Side-chain swaps in a nanobody against a HigA2-like protein

The target is a HigA2-like helix-turn-helix domain-containing protein from Rhizobiaceae.

Target sequence: MAKDPMLIGLIAKAHLYLEALTDGSGAAHTEVAKRLGVHGPDISRVLPMAFLSPRITEAILTGQQAADLTIAKLTRILGMPMSWQEQHALLSA

Starting nanobody, numbered sequentially along the chain: QLQLVESGGGLVQAGGSMRLSCAASRNFDFALVGWHRQAPGKQRELVAKIIDDETNYADSVKGRFTISRDNTKNTVYLQMNSLKVEDTAVYYCAAIERPSMEVYWGQGTQVTVSS

Computed backbone of the complex, before any changes:
Amino acid sequence: MAKDPMLIGLIAKAHLYLEALTDGSGAAHTEVAKRLGVHGPDISRVLPMAFLSPRITEAILTGQQAADLTIAKLTRILGMPMSWQEQHALLSA
Amino acid sequence: QLQLVESGGGLVQAGGSMRLSCAASRNFDFALVGWHRQAPGKQRELVAKIIDDETNYADSVKGRFTISRDNTKNTVYLQMNSLKVEDTAVYYCAAIERPSMEVYWGQGTQVTVSS
């Protein structure tokens, strides 16, 4: 499977958002969004990608993700209370 | 609306130990729980965090501090051993709640390590 630049970009963006939200400034999502030049709802929509397991993250970064892995599927799965082990069951090829 | 309350701080001599607690006001599903600290005149820095079952520590505290949590009590702990004067700071509990991804901070608890 080839690398998906959209998925890779979302993972990178999610980790950037996590760092900005936890840098100790105490800033709300809206203030962080303004500082980063993005819309506030983007933070809540994208941030969950930072909590993918390391294995799924590496698969996406190396183009080894499952063929049916879509942003919609990831958004749905990551919105649920789910361990990394459960992610592997649902998201691995 | 989720509230985090730190406790357990105080004065301790260098070489001593202390355990901090962070009690959450209700059950919640977390994406991240952790501890940060802020020394006078410095920026707040990560001390320890838990994501799923993986713990991570700042290099300055590895081997001396242990983060843990008790789901039945909605409480996160920071066990601090071999304390140094450099560990003197206000310690803040942090959490990110799923699915909202809202970030919550406690009010902080002072830890003072005397030589």
């Amino acid at each position: 499977m080839a690398k998906d630049p959209m998925l890779i970009g979302l993972i990178a963006k999610a980790h950037l958002y996590l760092e900005a939200l936890t840098d100790g400034s105490g800033a709300a999502h809206t203030e962080v969004a303004k500082r980063l030049g993005v819309h506030g709802p983007d933070i809540s929509r994208v941030l969950p990608m930072a909590f993918l397991s390391p294995r799924i993250t590496e698969a996406i970064l190396t183009g080894q993700q499952a063929a049916d892995l879509t942003i919609a599927k990831l958004t749905r799965i990551l919105g649920m209370p789910m361990s990394w082990q459960e992610q592997h069951a649902l998201l691995s090829a | 609306q989720l509230q985090l309350v730190e406790s357990g701080g105080g004065l301790v001599q260098a070489g001593g130990s202390m355990r901090l607690s962070c009690a959450a006001s209700r059950n919640f599903d977390f994406a991240l729980v952790g501890w940060h600290r802020q020394a006078p005149g410095k920026q707040r820095e990560l001390v320890a965090k838990i994501i799923d079952d993986e713990t991570n520590y700042a290099d300055s505290v590895k081997g001396r501090f242990t983060i843990s949590r008790d789901n039945t009590k909605n409480t996160v702990y920071l066990q601090m051993n071999s304390l140094k004067v450099e560990d003197t700071a206000v310690y803040y509990c942090a959490a990110i709640e799923r699915p909202s991804m809202e970030v919550y901070w406690g009010q902080g608890t002072q830890v003072t390590v005397s030589s």

All structures and effects described here come from computer predictions of the interface, not from measurements.

The first mutant combines D52S in the binder's CDR2 loop with R98S and E102M in CDR3, and predicted affinity falls sharply. In the starting design, Asp52 rests against target Ser83 and Trp84 and hydrogen-bonds to the Trp84 backbone. Arg98 only grazes the target around Pro81, as Glu102 does at target His29. The mutant cannot be placed reliably, so the cause is unclear. The starting design remains the incumbent, the best so far and the base for further swaps.

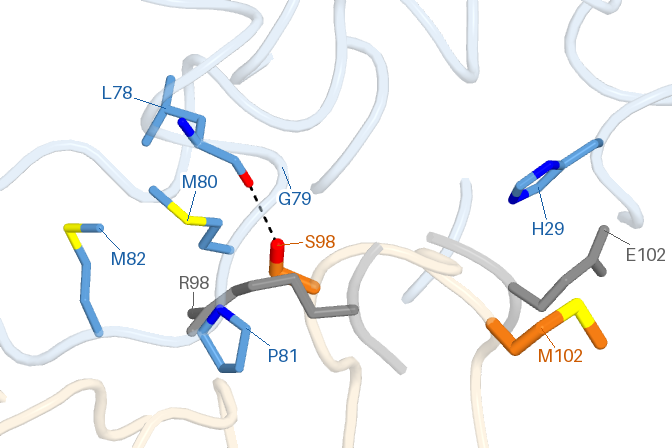
R98S and E102M near target His29 and Pro81, with old side chains gray, new ones orange and target residues blue. In every panel, a dashed line is a polar contact in that particular model; only those that persist from model to model count as bonds in the text.

Pairing R98L with E102H also gives a large predicted loss. Binder Asp52 is kept this time, yet no dependable complex emerges. Both swaps replace charged CDR3 residues that hardly reach the target, so the old contacts do not explain the result.

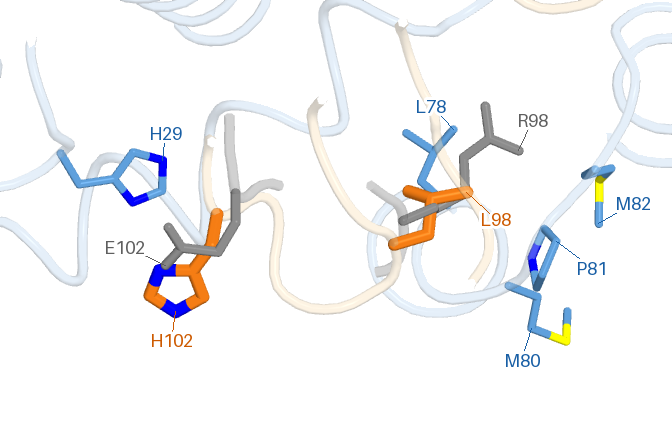
R98L and E102H beside target His29, Leu78 and Pro81.

With D29Y and L32Y in CDR1 and V103N in CDR3, predicted affinity rises. Tyr29 lies against target Pro81, as the aspartate did. Tyr32 keeps the leucine's contact with target Phe51 and also reaches Thr22. Asn103 trades the valine's contact with target Leu21 for a hydrogen bond to the backbone of target Ala27. Binder His36, Ile96 and Arg98 also settle against target Thr22, Leu47 and Pro81, respectively. Aromatic rings plausibly suit the proline and phenylalanine surfaces, and an amide suits exposed backbone, but the credit cannot be divided. All three swaps enter the incumbent.

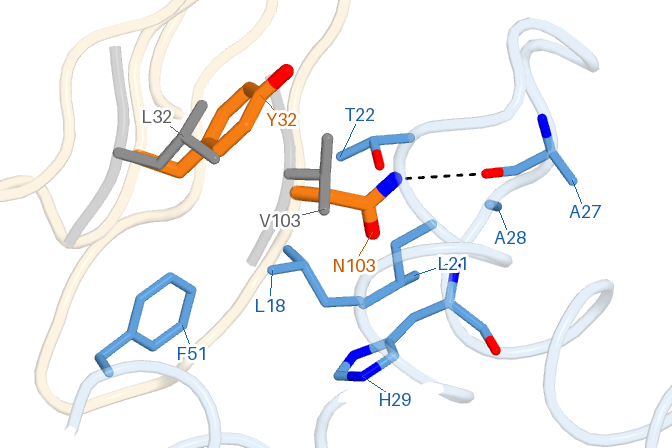
V103N and L32Y with target Leu21, Thr22, Ala27 and Phe51.

The combination Y29F, A31P and E102L is predicted to diminish binding. Phe29 and Pro31 preserve the contacts with target Pro81 and Phe51, and Leu102 meets target His29 more fully than glutamate did. In the binder's CDR2, however, Ile51 leaves target Trp84, while Asp52 loses target Ser83 and its bond to the Trp84 backbone. New contacts, including a different hydrogen bond to Trp84, apparently do not compensate.

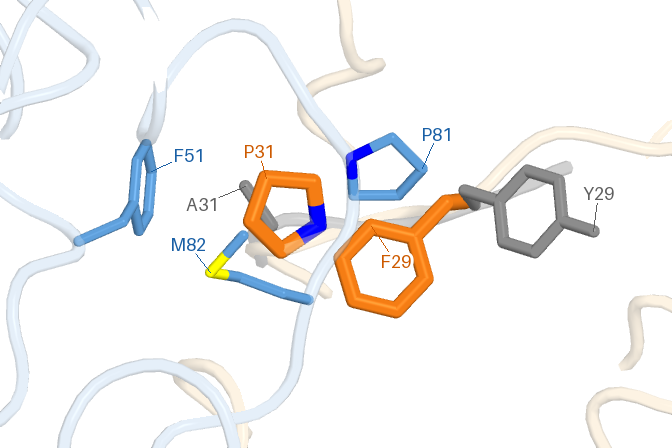
A31P and Y29F with target Phe51, Pro81 and Met82.

Y32K together with D52Y brings a large predicted loss, with no trustworthy bound arrangement. Lysine puts a charge where the tyrosine covered target Thr22 and Phe51, and a bulky ring replaces the aspartate bonded to the backbone of target Trp84. Either could be responsible.

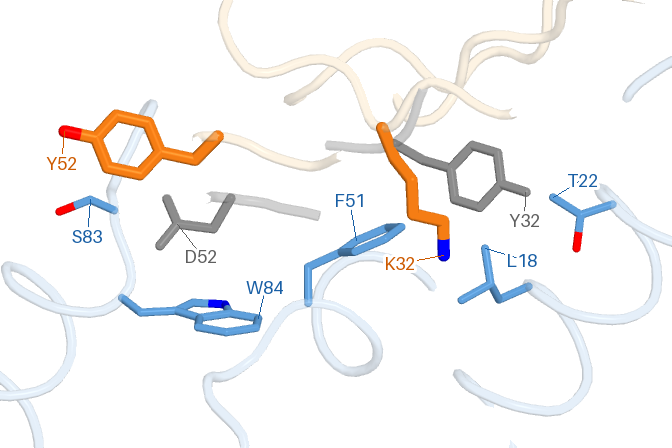
D52Y and Y32K, overlaid on the incumbent's pose, near target Phe51, Ser83 and Trp84.

The CDR3 swaps I96M and M101I are predicted to be very harmful. In the incumbent, Ile96 touches target Leu47, while Met101 spreads across target Leu47, Pro48 and Phe51. The exchange leaves both positions hydrophobic, yet the binder's placement becomes uncertain. Shape may matter here, since branched isoleucine cannot follow the path of a long, flexible methionine.

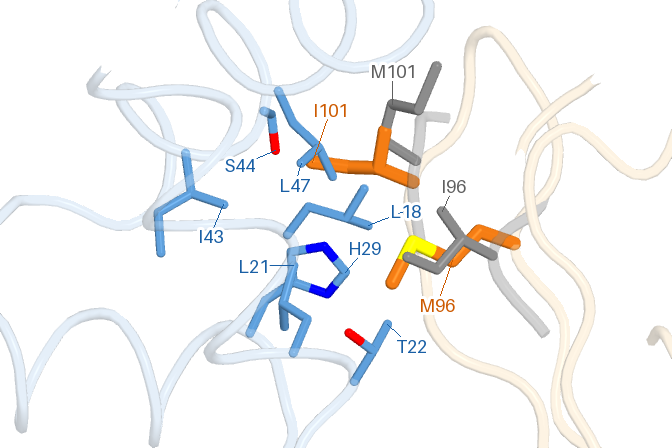
M101I and I96M among target Leu21, His29, Ser44 and Leu47.

Predicted affinity decreases steeply with Y32N, I96R and E102H, and no convincing complex forms. Asparagine removes the ring beside target Phe51, and arginine brings a charge to the position facing target Leu47. A nonpolar patch probably accommodates both poorly, though the swap at binder position 102 may contribute.

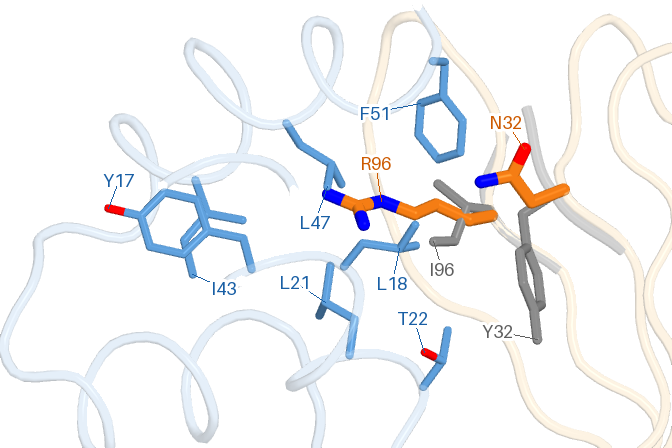
Y32N and I96R, overlaid on the incumbent's pose, near target Thr22, Leu47 and Phe51.

Introducing two lysines, Y32K and S100K, is predicted to diminish binding greatly. The mutant has no reliable placement to inspect. Because binder Ser100 merely brushes target Ser44, whereas Tyr32 sits against target Thr22 and Phe51, losing the tyrosine is the likelier cause.

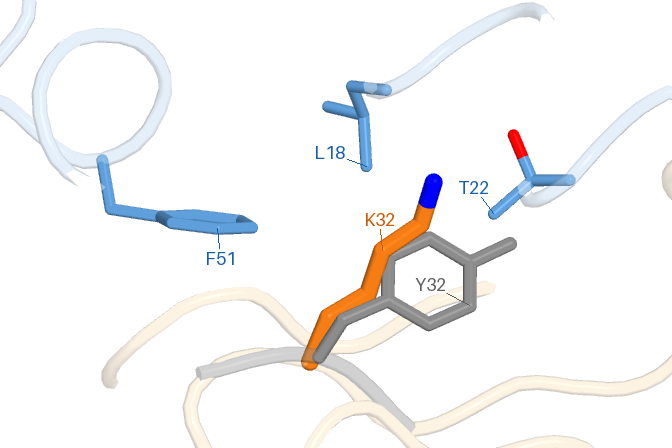
Y32K, overlaid on the incumbent's pose, with target Leu18, Thr22 and Phe51.

A31P with N103L yields a predicted loss. Leu103 recovers the contact that valine once made with target Leu21 but gives up the hydrogen bond to target Ala27. Pro31 still meets target Phe51, yet binder Ile51 and Asp52 again lose their respective contacts with target Trp84 and Ser83. That repetition suggests a rigid proline in CDR1 disturbs how CDR2 sits.

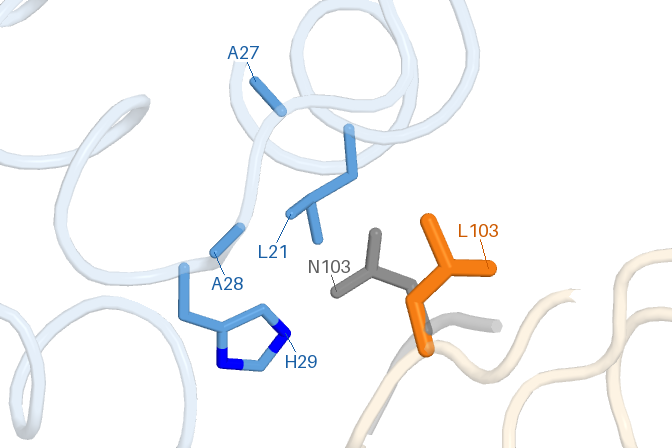
N103L beside target Leu21, Ala27, Ala28 and His29.

When I96L is paired with R98N, predicted affinity falls. Leu96 retains target Leu47 and adds Phe51, but the short Asn98 only skims target Pro81, on which arginine rested. A looser fit against that target loop may outweigh the added hydrophobic contact.

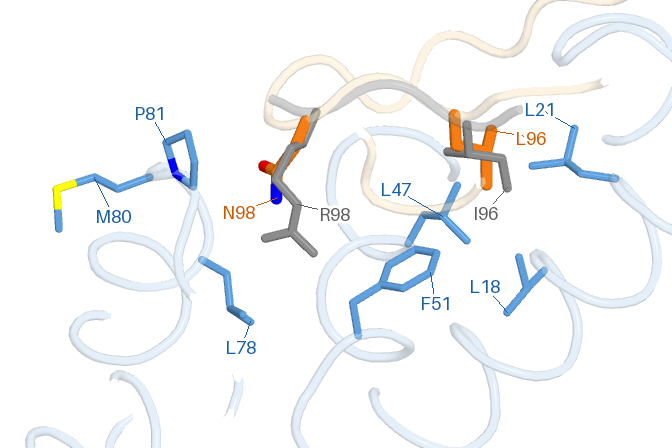
I96L and R98N with target Leu47, Phe51, Leu78 and Pro81.

At the same positions, I96T and R98F produce a large predicted loss and leave the binding geometry unresolved. Threonine offers target Leu47 less nonpolar surface than isoleucine, and phenylalanine may fit poorly where the flexible, charged arginine met target Pro81.

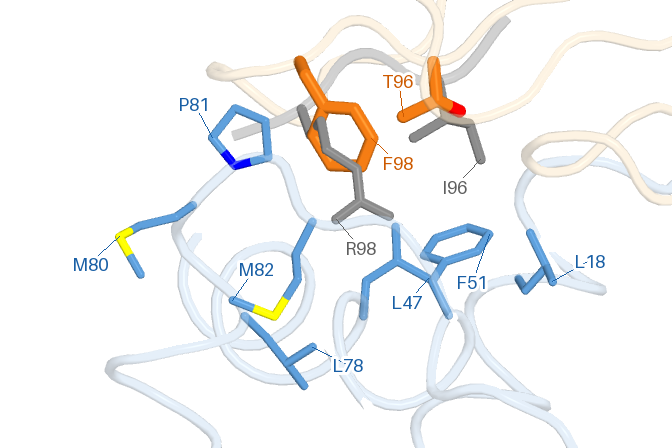
R98F and I96T, overlaid on the incumbent's pose, near target Leu47, Phe51 and Pro81.

The CDR1 pair A31V and Y32L is predicted to be harmful. Both residues still touch target Phe51, but the restored leucine contacts target Leu18 in place of Thr22. Binder His36 and Ile96 no longer lean on target Thr22 and Leu47, and binder Arg44 loses a hydrogen bond to target Gly24. This fits a useful role for Tyr32, although the valine clouds the comparison.

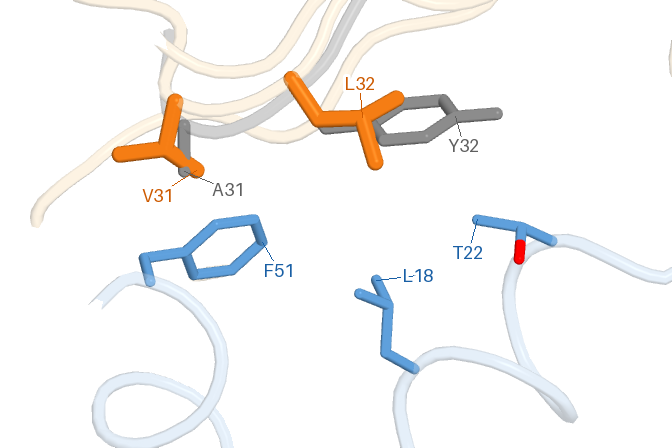
Y32L and A31V with target Leu18, Thr22 and Phe51.

Combining A31V with S100K, predicted affinity decreases as well. Val31 stays on target Phe51, and Lys100 hydrogen-bonds through its own backbone to target Ser44, which serine hardly reached. These contacts do not account for the loss, though both Val31 mutants falling behind hints that alanine fits better.

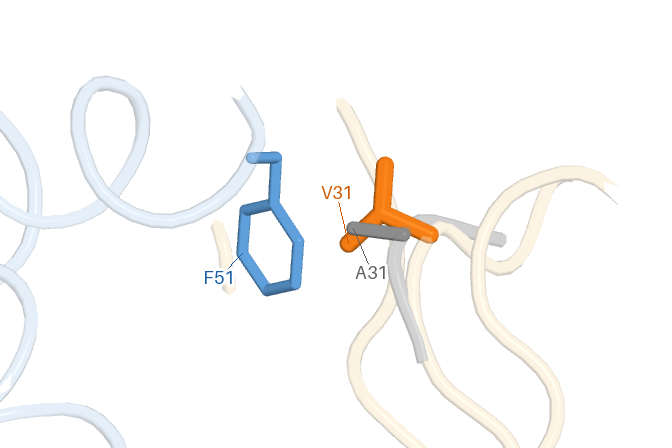
A31V next to target Phe51.

For A31P plus E97Y, the predicted loss is large. Neither glutamate nor tyrosine at CDR3 position 97 makes lasting contact with the target, and Pro31 keeps target Phe51. The binder's CDR2 once more loses contacts with target Ser83 and Trp84, including the backbone hydrogen bond. Why this mutant fares worse than the other proline mutants is not evident from its contacts.

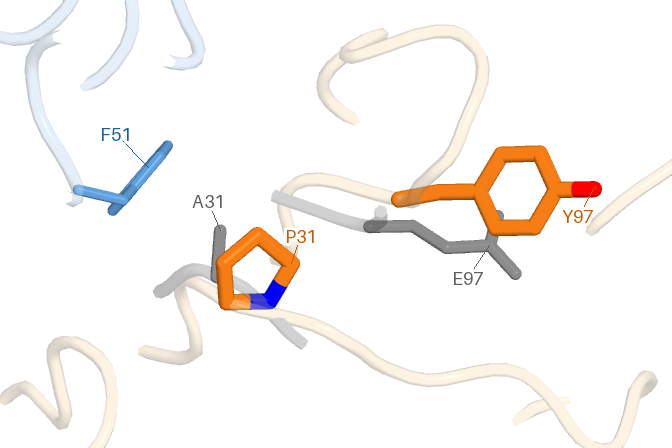
A31P and E97Y shown with target Phe51.

E54W in CDR2 and E102S in CDR3 are predicted to be harmless, leaving the design about level and the incumbent in place. Trp54 lies against target Trp84 as glutamate did, and position 102 still only brushes target His29. Contacts elsewhere are both gained and lost. Neither glutamate seems essential, and the larger ring brings no clear reward.

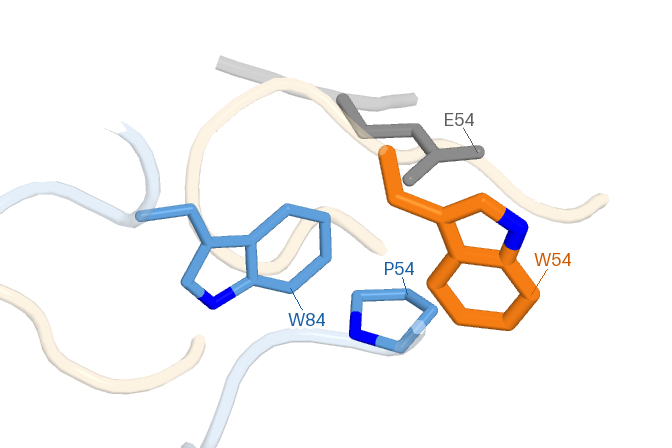
E54W near target Pro54 and Trp84.

D52G with R98H is predicted to boost binding. Where arginine rested on target Pro81, His98 fits against Gly79, Met80 and Pro81 and hydrogen-bonds to the backbone of target Leu78. Its compact polar ring seems well matched to this loop. Gly52 makes little contact, but binder Asp53 takes over the bond to the backbone of target Trp84, perhaps because glycine lets CDR2 bend differently. Binder Ile51 shifts from target Trp84 to Leu18, and framework contacts from His36 and Arg44 are lost. Neither swap is tested alone, and both join the incumbent.

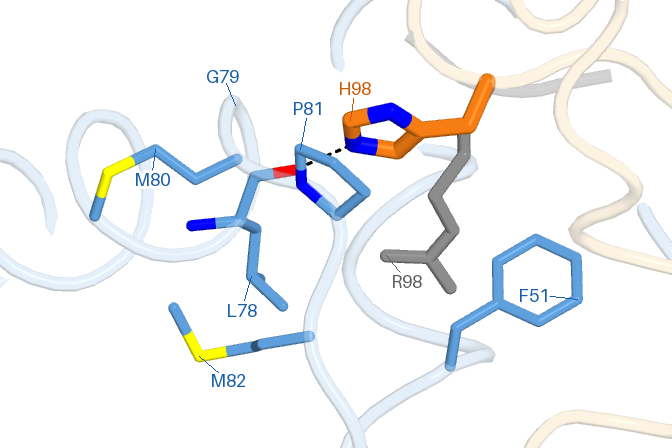
R98H with target Leu78, Gly79, Met80 and Pro81.

Predicted affinity falls a long way with A31G, D53S and M101E, and the complex can no longer be modelled with confidence. Glycine removes the methyl group facing target Phe51, and serine replaces the aspartate now bonded to target Trp84. Glutamate brings a charge to the nonpolar target residues Leu47, Pro48 and Phe51. Each is a plausible cause.

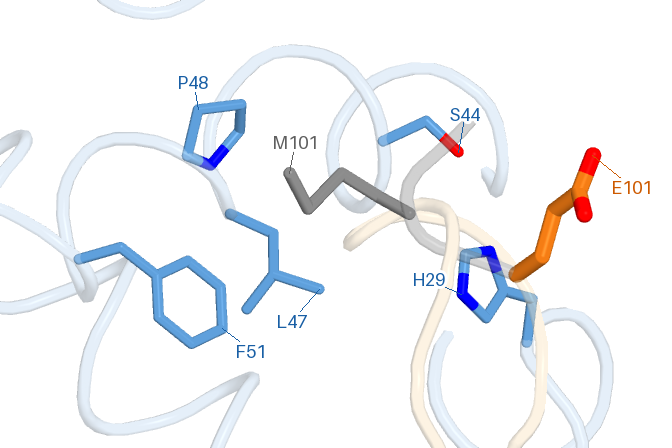
M101E, overlaid on the incumbent's pose, near target His29, Leu47, Pro48 and Phe51.

Y29R and D53N together give a predicted loss. Arg29 still meets target Pro81, but Asn53 loses target Ser83 and the backbone hydrogen bond, and scarcely reaches Trp84. Binder His36 and Arg44 regain hydrogen bonds to the target, apparently without making up the difference. Since asparagine is about the size of aspartate, the carboxylate may be what matters, although losing Tyr29 could also cost something.

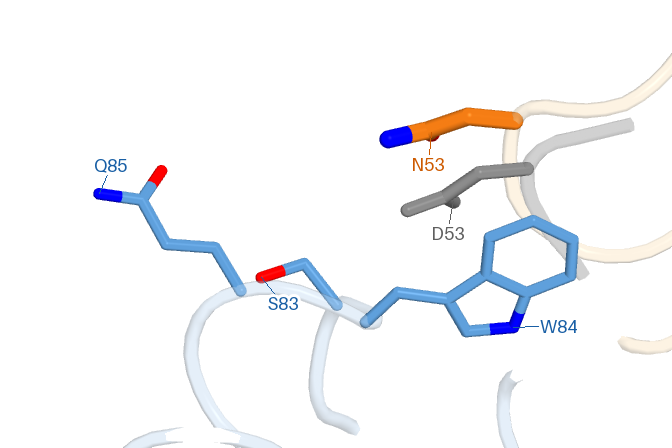
D53N beside target Ser83, Trp84 and Gln85.

The mutant carrying Y32Q and H98Y is predicted to be severely harmful, and it finds no dependable position on the target. Glutamine removes the ring from target Thr22 and Phe51, echoing the lysine and asparagine mutants. Tyrosine may also be too long to reproduce the histidine's bond to target Leu78.

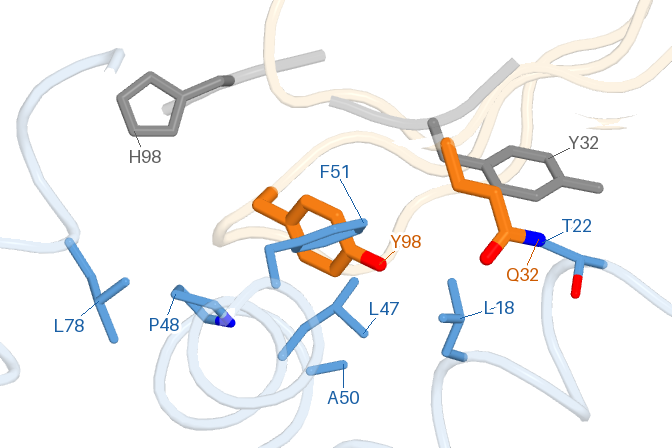
H98Y and Y32Q, overlaid on the incumbent's pose, near target Thr22, Phe51 and Leu78.

The best design overall carries D29Y, L32Y, D52G, R98H and V103N. It shows a predicted gain over the start, and its interface is modelled with moderate confidence.

Final sequence: QLQLVESGGGLVQAGGSMRLSCAASRNFYFAYVGWHRQAPGKQRELVAKIIGDETNYADSVKGRFTISRDNTKNTVYLQMNSLKVEDTAVYYCAAIEHPSMENYWGQGTQVTVSS

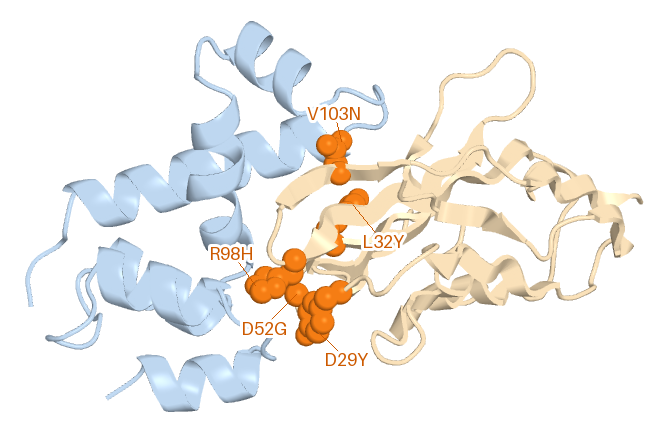
The final complex, with the target pale blue, the binder pale orange and side chains that differ from the start as orange spheres.

The predictions favor a binder that covers the target's nonpolar surface around Leu47 and Phe51 with well-fitted side chains: a small Ala31, an aromatic Tyr32, aliphatic Ile51 and Ile96, and a flexible Met101. Around that patch, they favor polar groups that reach the target's backbone, with binder Asn103 at Ala27, His98 at Leu78 and a CDR2 aspartate at Trp84, supplied by Asp53 when position 52 is glycine. Binder Tyr29 covers target Pro81, while positions 54 and 102 appear to allow some change.

Because the swaps always come in groups, these preferences are inferences. With that caution, the predictions argue against lysine or amide side chains at binder position 32, charges at 96 or 101, proline or valine at 31, and phenylalanine or tyrosine at 98. They also discourage giving up the hydrogen bond to the backbone of target Trp84 unless a neighboring binder residue takes it over.